User: How can a nanobody grip a site that mixes exposed strand backbone, greasy side chains and charged groups, when every polar atom it buries must give up water? The target is the Lin2157 protein from Listeria, possibly a single domain of it.

Target: MVKVTYDGVYVLSVKEDVPAAGILHAGDLITEIDGQSFKSSQEFIDYIHSKKVGDTVKIKYKHGNKNEEASIKLTAIDKKGTPGIGITLVDDLEHHHHHH

Starting nanobody: QVQLVESGGGVVQPGRSLRLSCAASGSISSIIDIGWYRQAPGKQRELVASIDIGSGKKNYADSVKGRFTISRDNSKNTMYLQMNSLKPEDTAVYYCYAAVPKDPDRPYVIAILYWGQGTQVTVSS

The two are predicted to dock like this:
Amino acid sequence: MVKVTYDGVYVLSVKEDVPAAGILHAGDLITEIDGQSFKSSQEFIDYIHSKKVGDTVKIKYKHGNKNEEASIKLTAIDKKGTPGIGITLVDDLEHHHHHH
Amino acid sequence: QVQLVESGGGVVQPGRSLRLSCAASGSISSIIDIGWYRQAPGKQRELVASIDIGSGKKNYADSVKGRFTISRDNSKNTMYLQMNSLKPEDTAVYYCYAAVPKDPDRPYVIAILYWGQGTQVTVSS
């Protein structure tokens, strides 16, 4: 039986000069945004894109063994003014391990 | 396509050191991030250390800061994890990974991860 549940999005890296720097770290698992779970990285990104630069989102995430919350102000992450947190994401680490 | 081969795992006593190696081959010019995850029995896979290729910034899990050092040798397309002052809690399968952007033109980078086969590290009390 294959596990089909979605754990959240893993943070691979965080840009230096964004509000998320020092709050989110590589290896963190984001599980909720504004009180909502999501089924994919794309769903998470689509939610952020529905917001505006300067808006604040509340993130629930795991840092190591700790469940954390933080409010993060969205900034422009490209020259087009796209709102974002400033992180590189990975969908799911748990489904890529090898069976040996 | 990126292939990764780990080596250097083993069984050691607490307080000793190991150095893991991860040799990369294939389409390696697209890699934006490299590093190590580990997975202990019954636990989730967790980040150990990573290097952002563009900036050179290194990241470490809190549990390994000051004890582990990640490094690269670009001439050999190999990265290393020097693990000092090993503890029983460091016992796990260690996987190297390489991250390649799914779509480099997007404002958010969603990465596809390529993984090595894993190498066992056992720190016996």

Reply: It has to replace that water with suitable partners while fitting the nonpolar surface. All structures and binding effects here are computed rather than measured. Numbering is sequential along each chain, not by an antibody scheme.

In the starting design, our first baseline, CDR3 residues Val109 and Ala111 form backbone hydrogen bonds with the target's strand at Leu89, while Ile110 between them rests against a target helix. The binder's framework contributes too, with Leu47 on target Ala26 and Trp115 on target Leu93.

User: What does I110V do?

Reply: Binder Ile110 lies against Ser41 and Ile45 of that helix. The mutant is predicted to bind about as well, and the baseline stays. Valine keeps only the Ile45 contact, while binder Arg45 gains a hydrogen bond to the backbone of target Leu93. Losing one carbon seems tolerable.

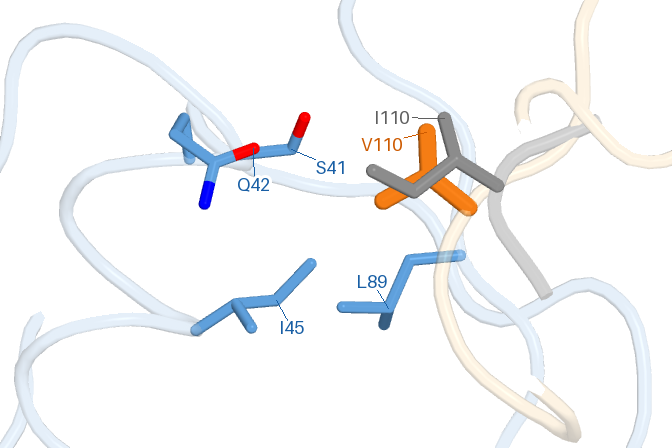
I110V near target Ser41 and Ile45, with the old side chain gray, the new one orange and target residues blue. Only one of the repeated predictions is pictured each time, with dashes for its possible hydrogen bonds; some don't hold up in repeat predictions, and the text doesn't count them.

User: What about Y108S with A111L?

Reply: In CDR3, Tyr108 grazes target Ile87, and Ala111 pairs with target Leu89. This is a far poorer predicted binder, with no reliable bound arrangement. Leucine may crowd the paired backbones, but the two mutations cannot be judged separately.

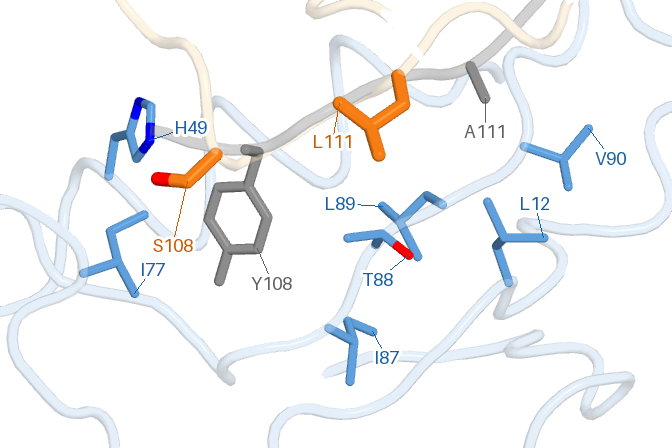
Y108S and A111L with target Leu12, Ile87, Thr88 and Leu89.

User: And N59M, in CDR2?

Reply: Binder Asn59 only brushes target Ala26. The mutant is predicted to bind far worse and cannot be placed on the target with confidence. Such a light original contact does not explain so large a loss.

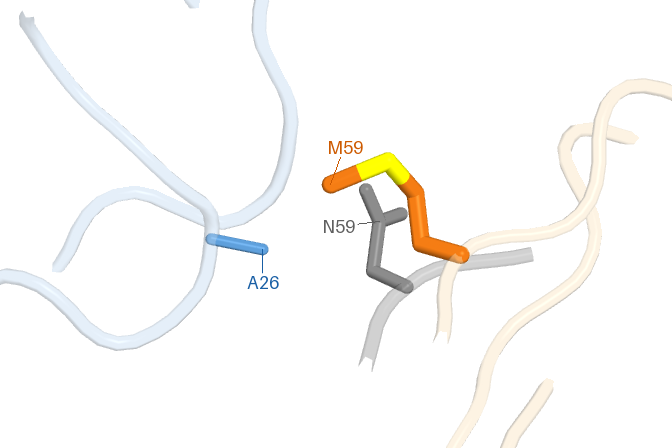
N59M beside target Ala26.

User: How does D103N with V109A fare?

Reply: In CDR3, Asp103 has no lasting target contact, and Val109 bonds to the backbone of target Leu89. Together the mutations make a poorer predicted binder. Asn103 also finds no partner, and Ala109 keeps the backbone bond, so the contacts leave the cause open.

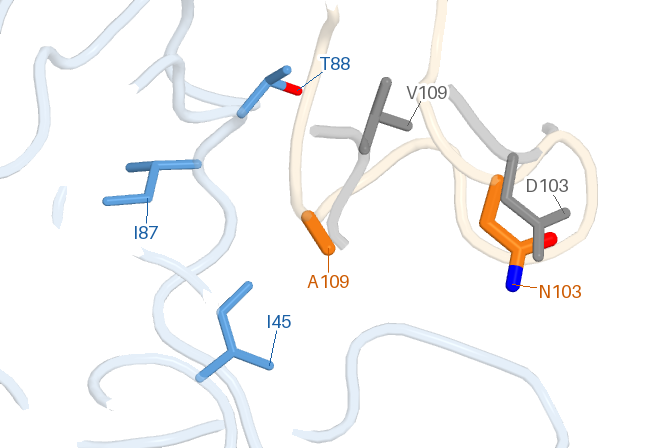
D103N and V109A, with target Ile45, Ile87 and Thr88.

User: What happens with D33N?

Reply: Asp33, in CDR1, sits against target Leu12. The mutant is predicted to bind better and becomes the baseline. Asn33 only skims target Leu12 and Ser13, and binder Lys57 stops packing against target Glu16. The benefit may come from removing a charge beside a greasy side chain, since a neutral amide costs less to shield from water.

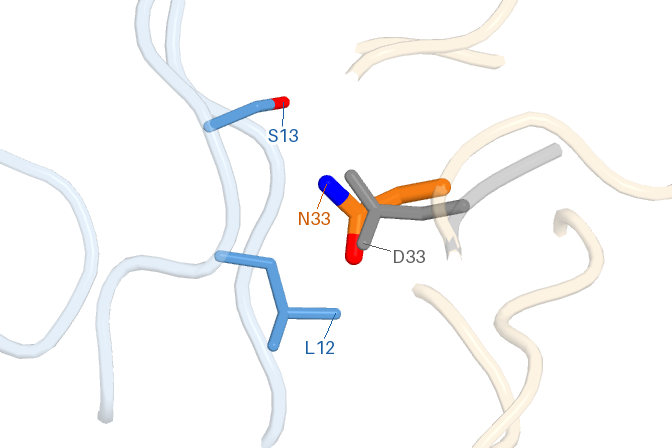
D33N beside target Leu12 and Ser13.

User: On that baseline, what about Y108D with A111I?

Reply: Binder Tyr108 now leans on target Lys15, while Ala111 still pairs with target Leu89. This mutant is predicted to bind far worse, and no dependable pose emerges. Bulk at 111 is again a suspect, though the new charge at 108 could also matter.

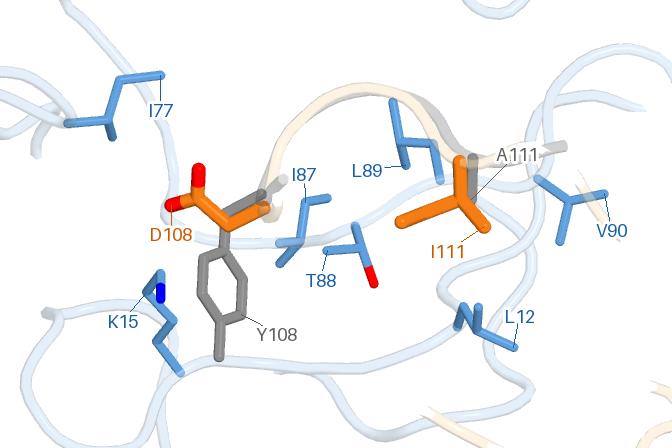
Y108D and A111I with target Leu12, Lys15, Thr88 and Leu89.

User: And Y108P alone?

Reply: It replaces the same tyrosine resting on target Lys15. The result is a better predicted binder, carried forward alongside D33N. Pro108 settles against target Ile45 and Ile77, and binder Ile110 gains contact with target Leu89. Proline's compact ring probably suits this nonpolar patch, and its restricted backbone may steady the loop.

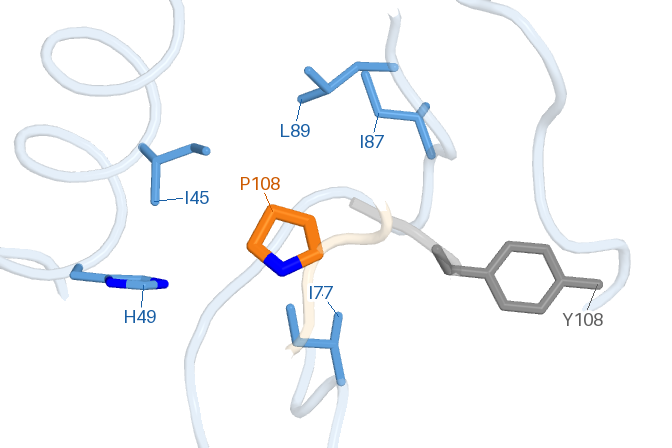
Y108P near target Ile45, Ile77 and Leu89, with the old binder laid onto the new pose.

User: What do N33T and V109P do together?

Reply: Binder Asn33 contacts target Leu12 in this baseline, and Val109 touches target Thr88 while bonding to Leu89. The pair is predicted to bind worse. Thr33 scarcely reaches Leu12, whereas Pro109 keeps both of valine's contacts. Looser CDR1 packing or a strained CDR3 could be responsible.

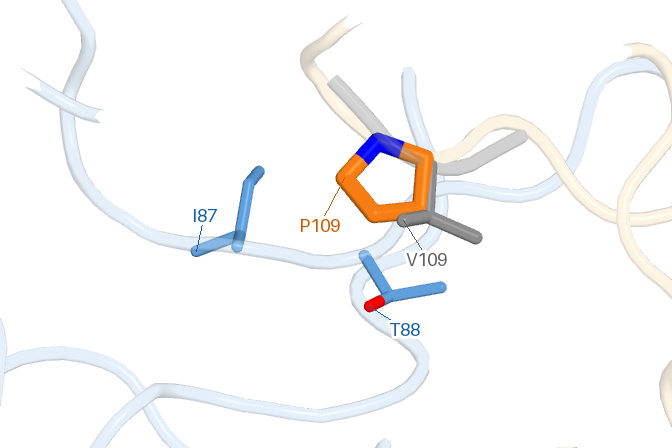
V109P beside target Ile87 and Thr88.

User: How about V100A with V109D?

Reply: In CDR3, Val100 has no persistent target contact, while Val109 meets target Thr88 and Leu89. This mutant is predicted to bind better, so both mutations join the baseline. Asp109 keeps the backbone bond, lies against target Ile45 and hydrogen bonds to target His49.

The pose also shifts. Binder Gln44 bonds to target Tyr10, and binder Lys102 reaches target Asp91. Binder Pro108 trades its nonpolar contacts for a backbone hydrogen bond to target Thr88, and Ile110 leaves target Leu89. The histidine bond is a plausible cause, though V100A may contribute.

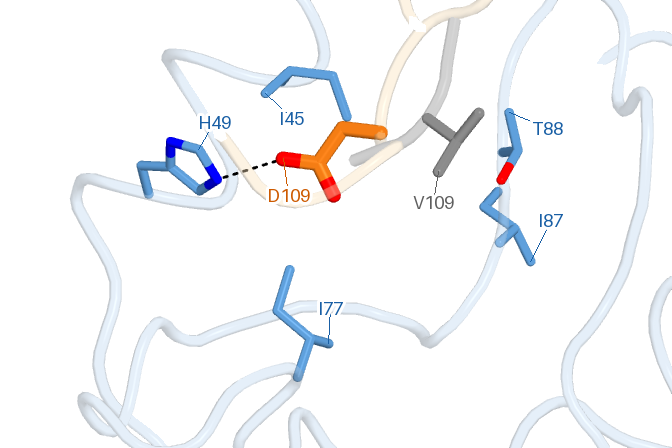
V109D with target Ile45, His49 and Thr88.

User: What about R106Q with I110L?

Reply: In CDR3, Arg106 grazes target His49, and Ile110 now nestles among target Ser41, Gln42, Ile45 and Asp91. The combination is a poorer predicted binder. Gln106 has no stable contact, and Leu110 keeps the helix but exchanges target Asp91 for Leu89. Either the altered branching or the lost positive charge might account for it.

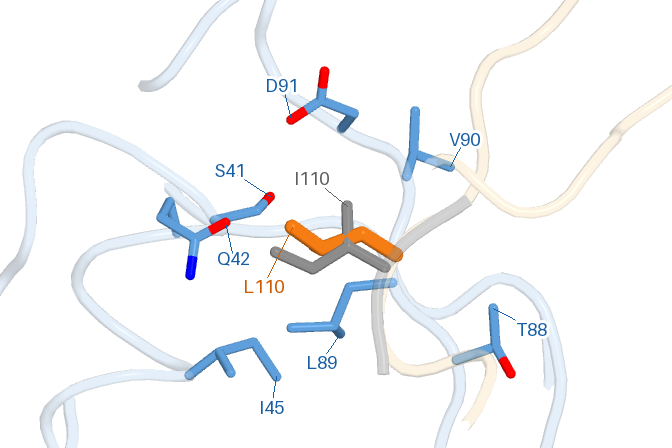
I110L among target Ser41, Gln42, Ile45, Leu89 and Asp91.

User: What does I32Y do in CDR1?

Reply: Binder Ile32 lightly touches target Thr88. With tyrosine there, the nanobody is predicted to bind far worse. Tyr32 only skims target Leu12 and Thr88, and binder Pro107 loses target Ile77. The larger ring may disturb CDR3 while adding little packing of its own.

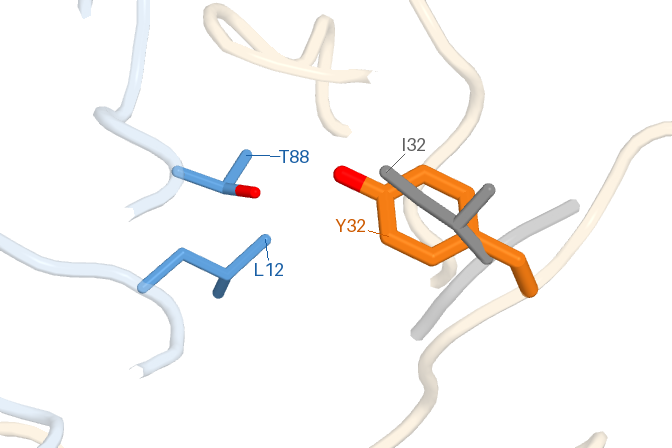
I32Y near target Leu12 and Thr88.

User: And D109A?

Reply: Binder Asp109 touches target Ile45 and bonds to target His49 and Leu89. Alanine makes a poorer predicted binder. Only its backbone bond to Leu89 survives, and the pose shifts, separating binder Gln44 from target Tyr10 and breaking the salt bridge from binder Lys102 to target Asp91. This single mutation suggests that the aspartate side chain helps position the wider interface.

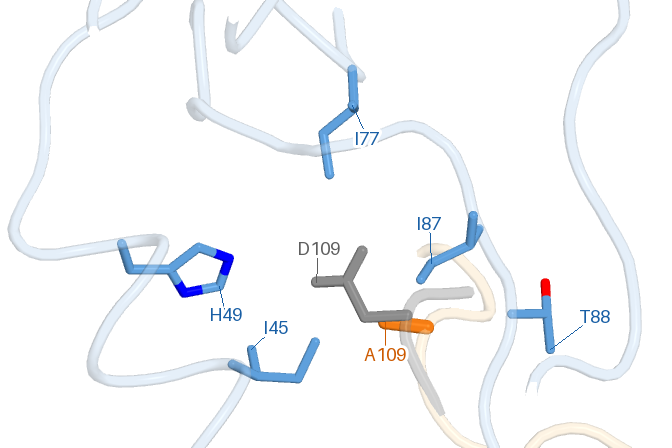
D109A with target Ile45, His49 and Thr88.

User: How does P107R with D109E compare?

Reply: In CDR3, Pro107 rests on target Ile77 and Asp78, while Asp109 engages target Ile45, His49 and Leu89. The mutant is a comparable predicted binder, leaving the baseline unchanged. Glu109 preserves those contacts and adds target Ile77. Arg107 lies against target Gln42 and Ile45 and forms a salt bridge with target Asp46. Either carboxylate seems able to reach the histidine, although the mutations could be offsetting each other.

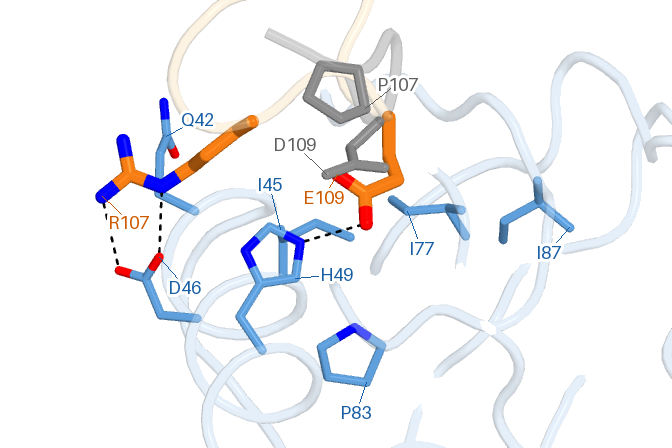
P107R and D109E with target Gln42, Ile45, Asp46, His49 and Ile77.

User: What happens with A111K?

Reply: Binder Ala111 now makes backbone hydrogen bonds with both Leu89 and Asp91 of the target. The lysine mutant is predicted to bind far worse, with no trustworthy pose. A long, charged side chain probably cannot fit where the backbones come so close.

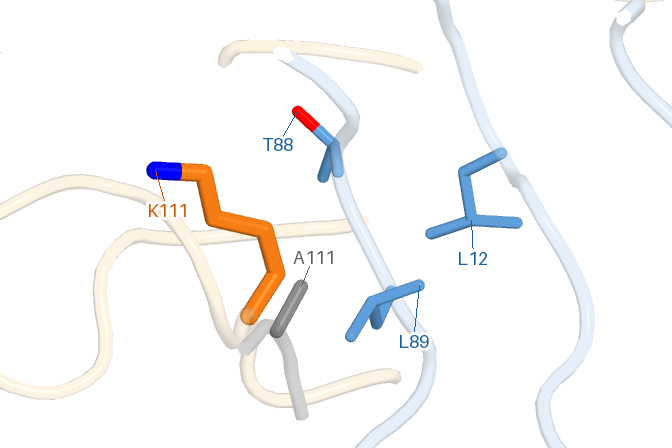
A111K near target Leu12, Thr88 and Leu89.

User: And A111V?

Reply: This changes the same alanine, paired with target Leu89 and Asp91. It too is a far poorer predicted binder. Val111 keeps both bonds and adds contact with target Thr88, so lost contacts are not the explanation. Even modest extra bulk may strain the pairing, which would fit the leucine, isoleucine and lysine mutants too.

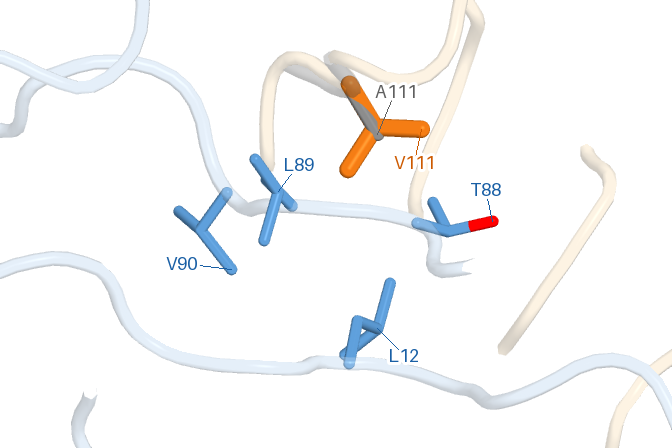
A111V near target Leu12, Thr88, Leu89 and Val90.

User: What about K102E?

Reply: Lys102, in CDR3, lies against target Asp91 and forms a salt bridge with it. The mutant is predicted to bind far worse. Glu102 merely brushes target Gln42, binder Ile110 and Ala111 both lose target Asp91, and binder Pro107 leaves target Ile77. Binder Ile112 picks up His98 in the target's histidine tail. Repulsion between carboxylates likely unsettles the loop.

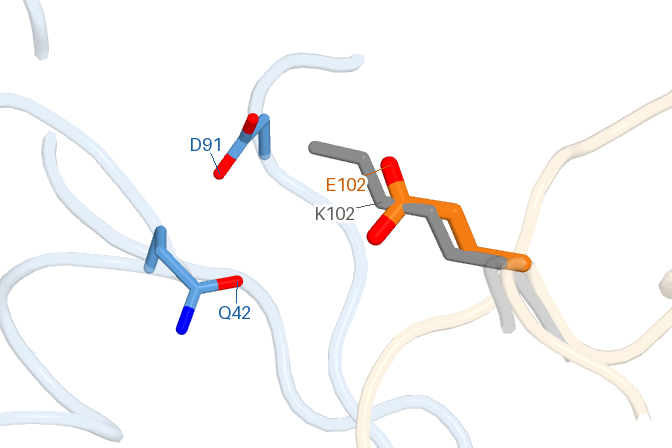
K102E with target Gln42 and Asp91.

User: And I110M?

Reply: Binder Ile110 spans target Ser41, Gln42, Ile45 and Asp91. Methionine gives a far poorer predicted binder, retaining only Ser41 and Ile45. Target Asp91 also loses its packing with binder Lys102 and its backbone bond to Ala111, and binder Pro107 leaves target Ile77. New contacts from binder Arg45 to target Leu93 and binder Lys57 to target Glu16 do not compensate. A flexible chain may brace the loop less well than isoleucine or valine, which branch next to the backbone.

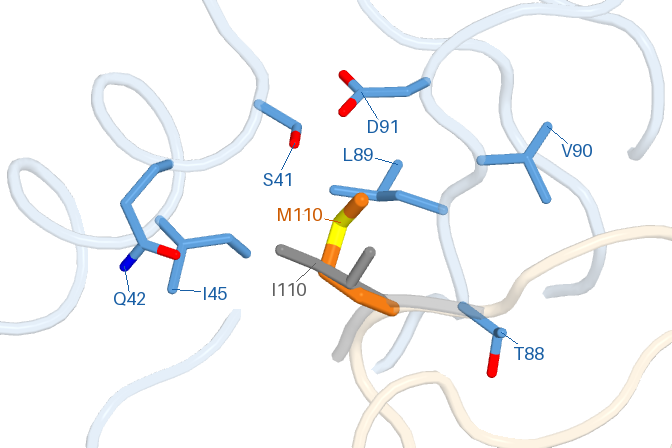
I110M among target Ser41, Gln42, Ile45 and Asp91.

User: Which design comes out best overall?

Reply: The one carrying D33N, V100A, Y108P and V109D. It is predicted to bind far better than the start, and its interface is modelled with confidence.

Final nanobody: QVQLVESGGGVVQPGRSLRLSCAASGSISSIINIGWYRQAPGKQRELVASIDIGSGKKNYADSVKGRFTISRDNSKNTMYLQMNSLKPEDTAVYYCYAAAPKDPDRPPDIAILYWGQGTQVTVSS

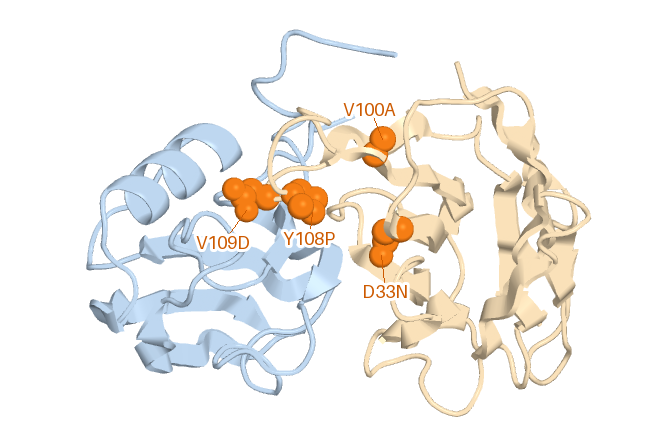
The whole final complex, with the target pale blue, the binder pale orange and side chains that differ from the start as orange spheres.

User: So what does this target want from a binder?

Reply: The predictions favor a CDR3 that pairs its backbone with target Leu89 and Asp91. On the binder, that goes with a small alanine at 111, isoleucine at 110 against the helix, a carboxylate at 109 for target His49, and a positive side chain at 102 for target Asp91. Proline is favored over tyrosine at 108, and neutral asparagine over aspartate at 33, beside target Leu12. Valine at 110 is tolerated in the starting design, and the separate value of Ala100 is unknown.

Around this core, binder Tyr97 and Leu113 cover target Leu12, binder Leu47 meets target Ala26, and binder Trp115 meets target Leu93, though no mutant probes them. The predictions argue against enlarging binder Ala111, reversing the charge at 102, trimming 109 to alanine, or placing methionine at 110. They also disfavor tyrosine at 32 and methionine at 59, so a light contact does not mean a position is free to change.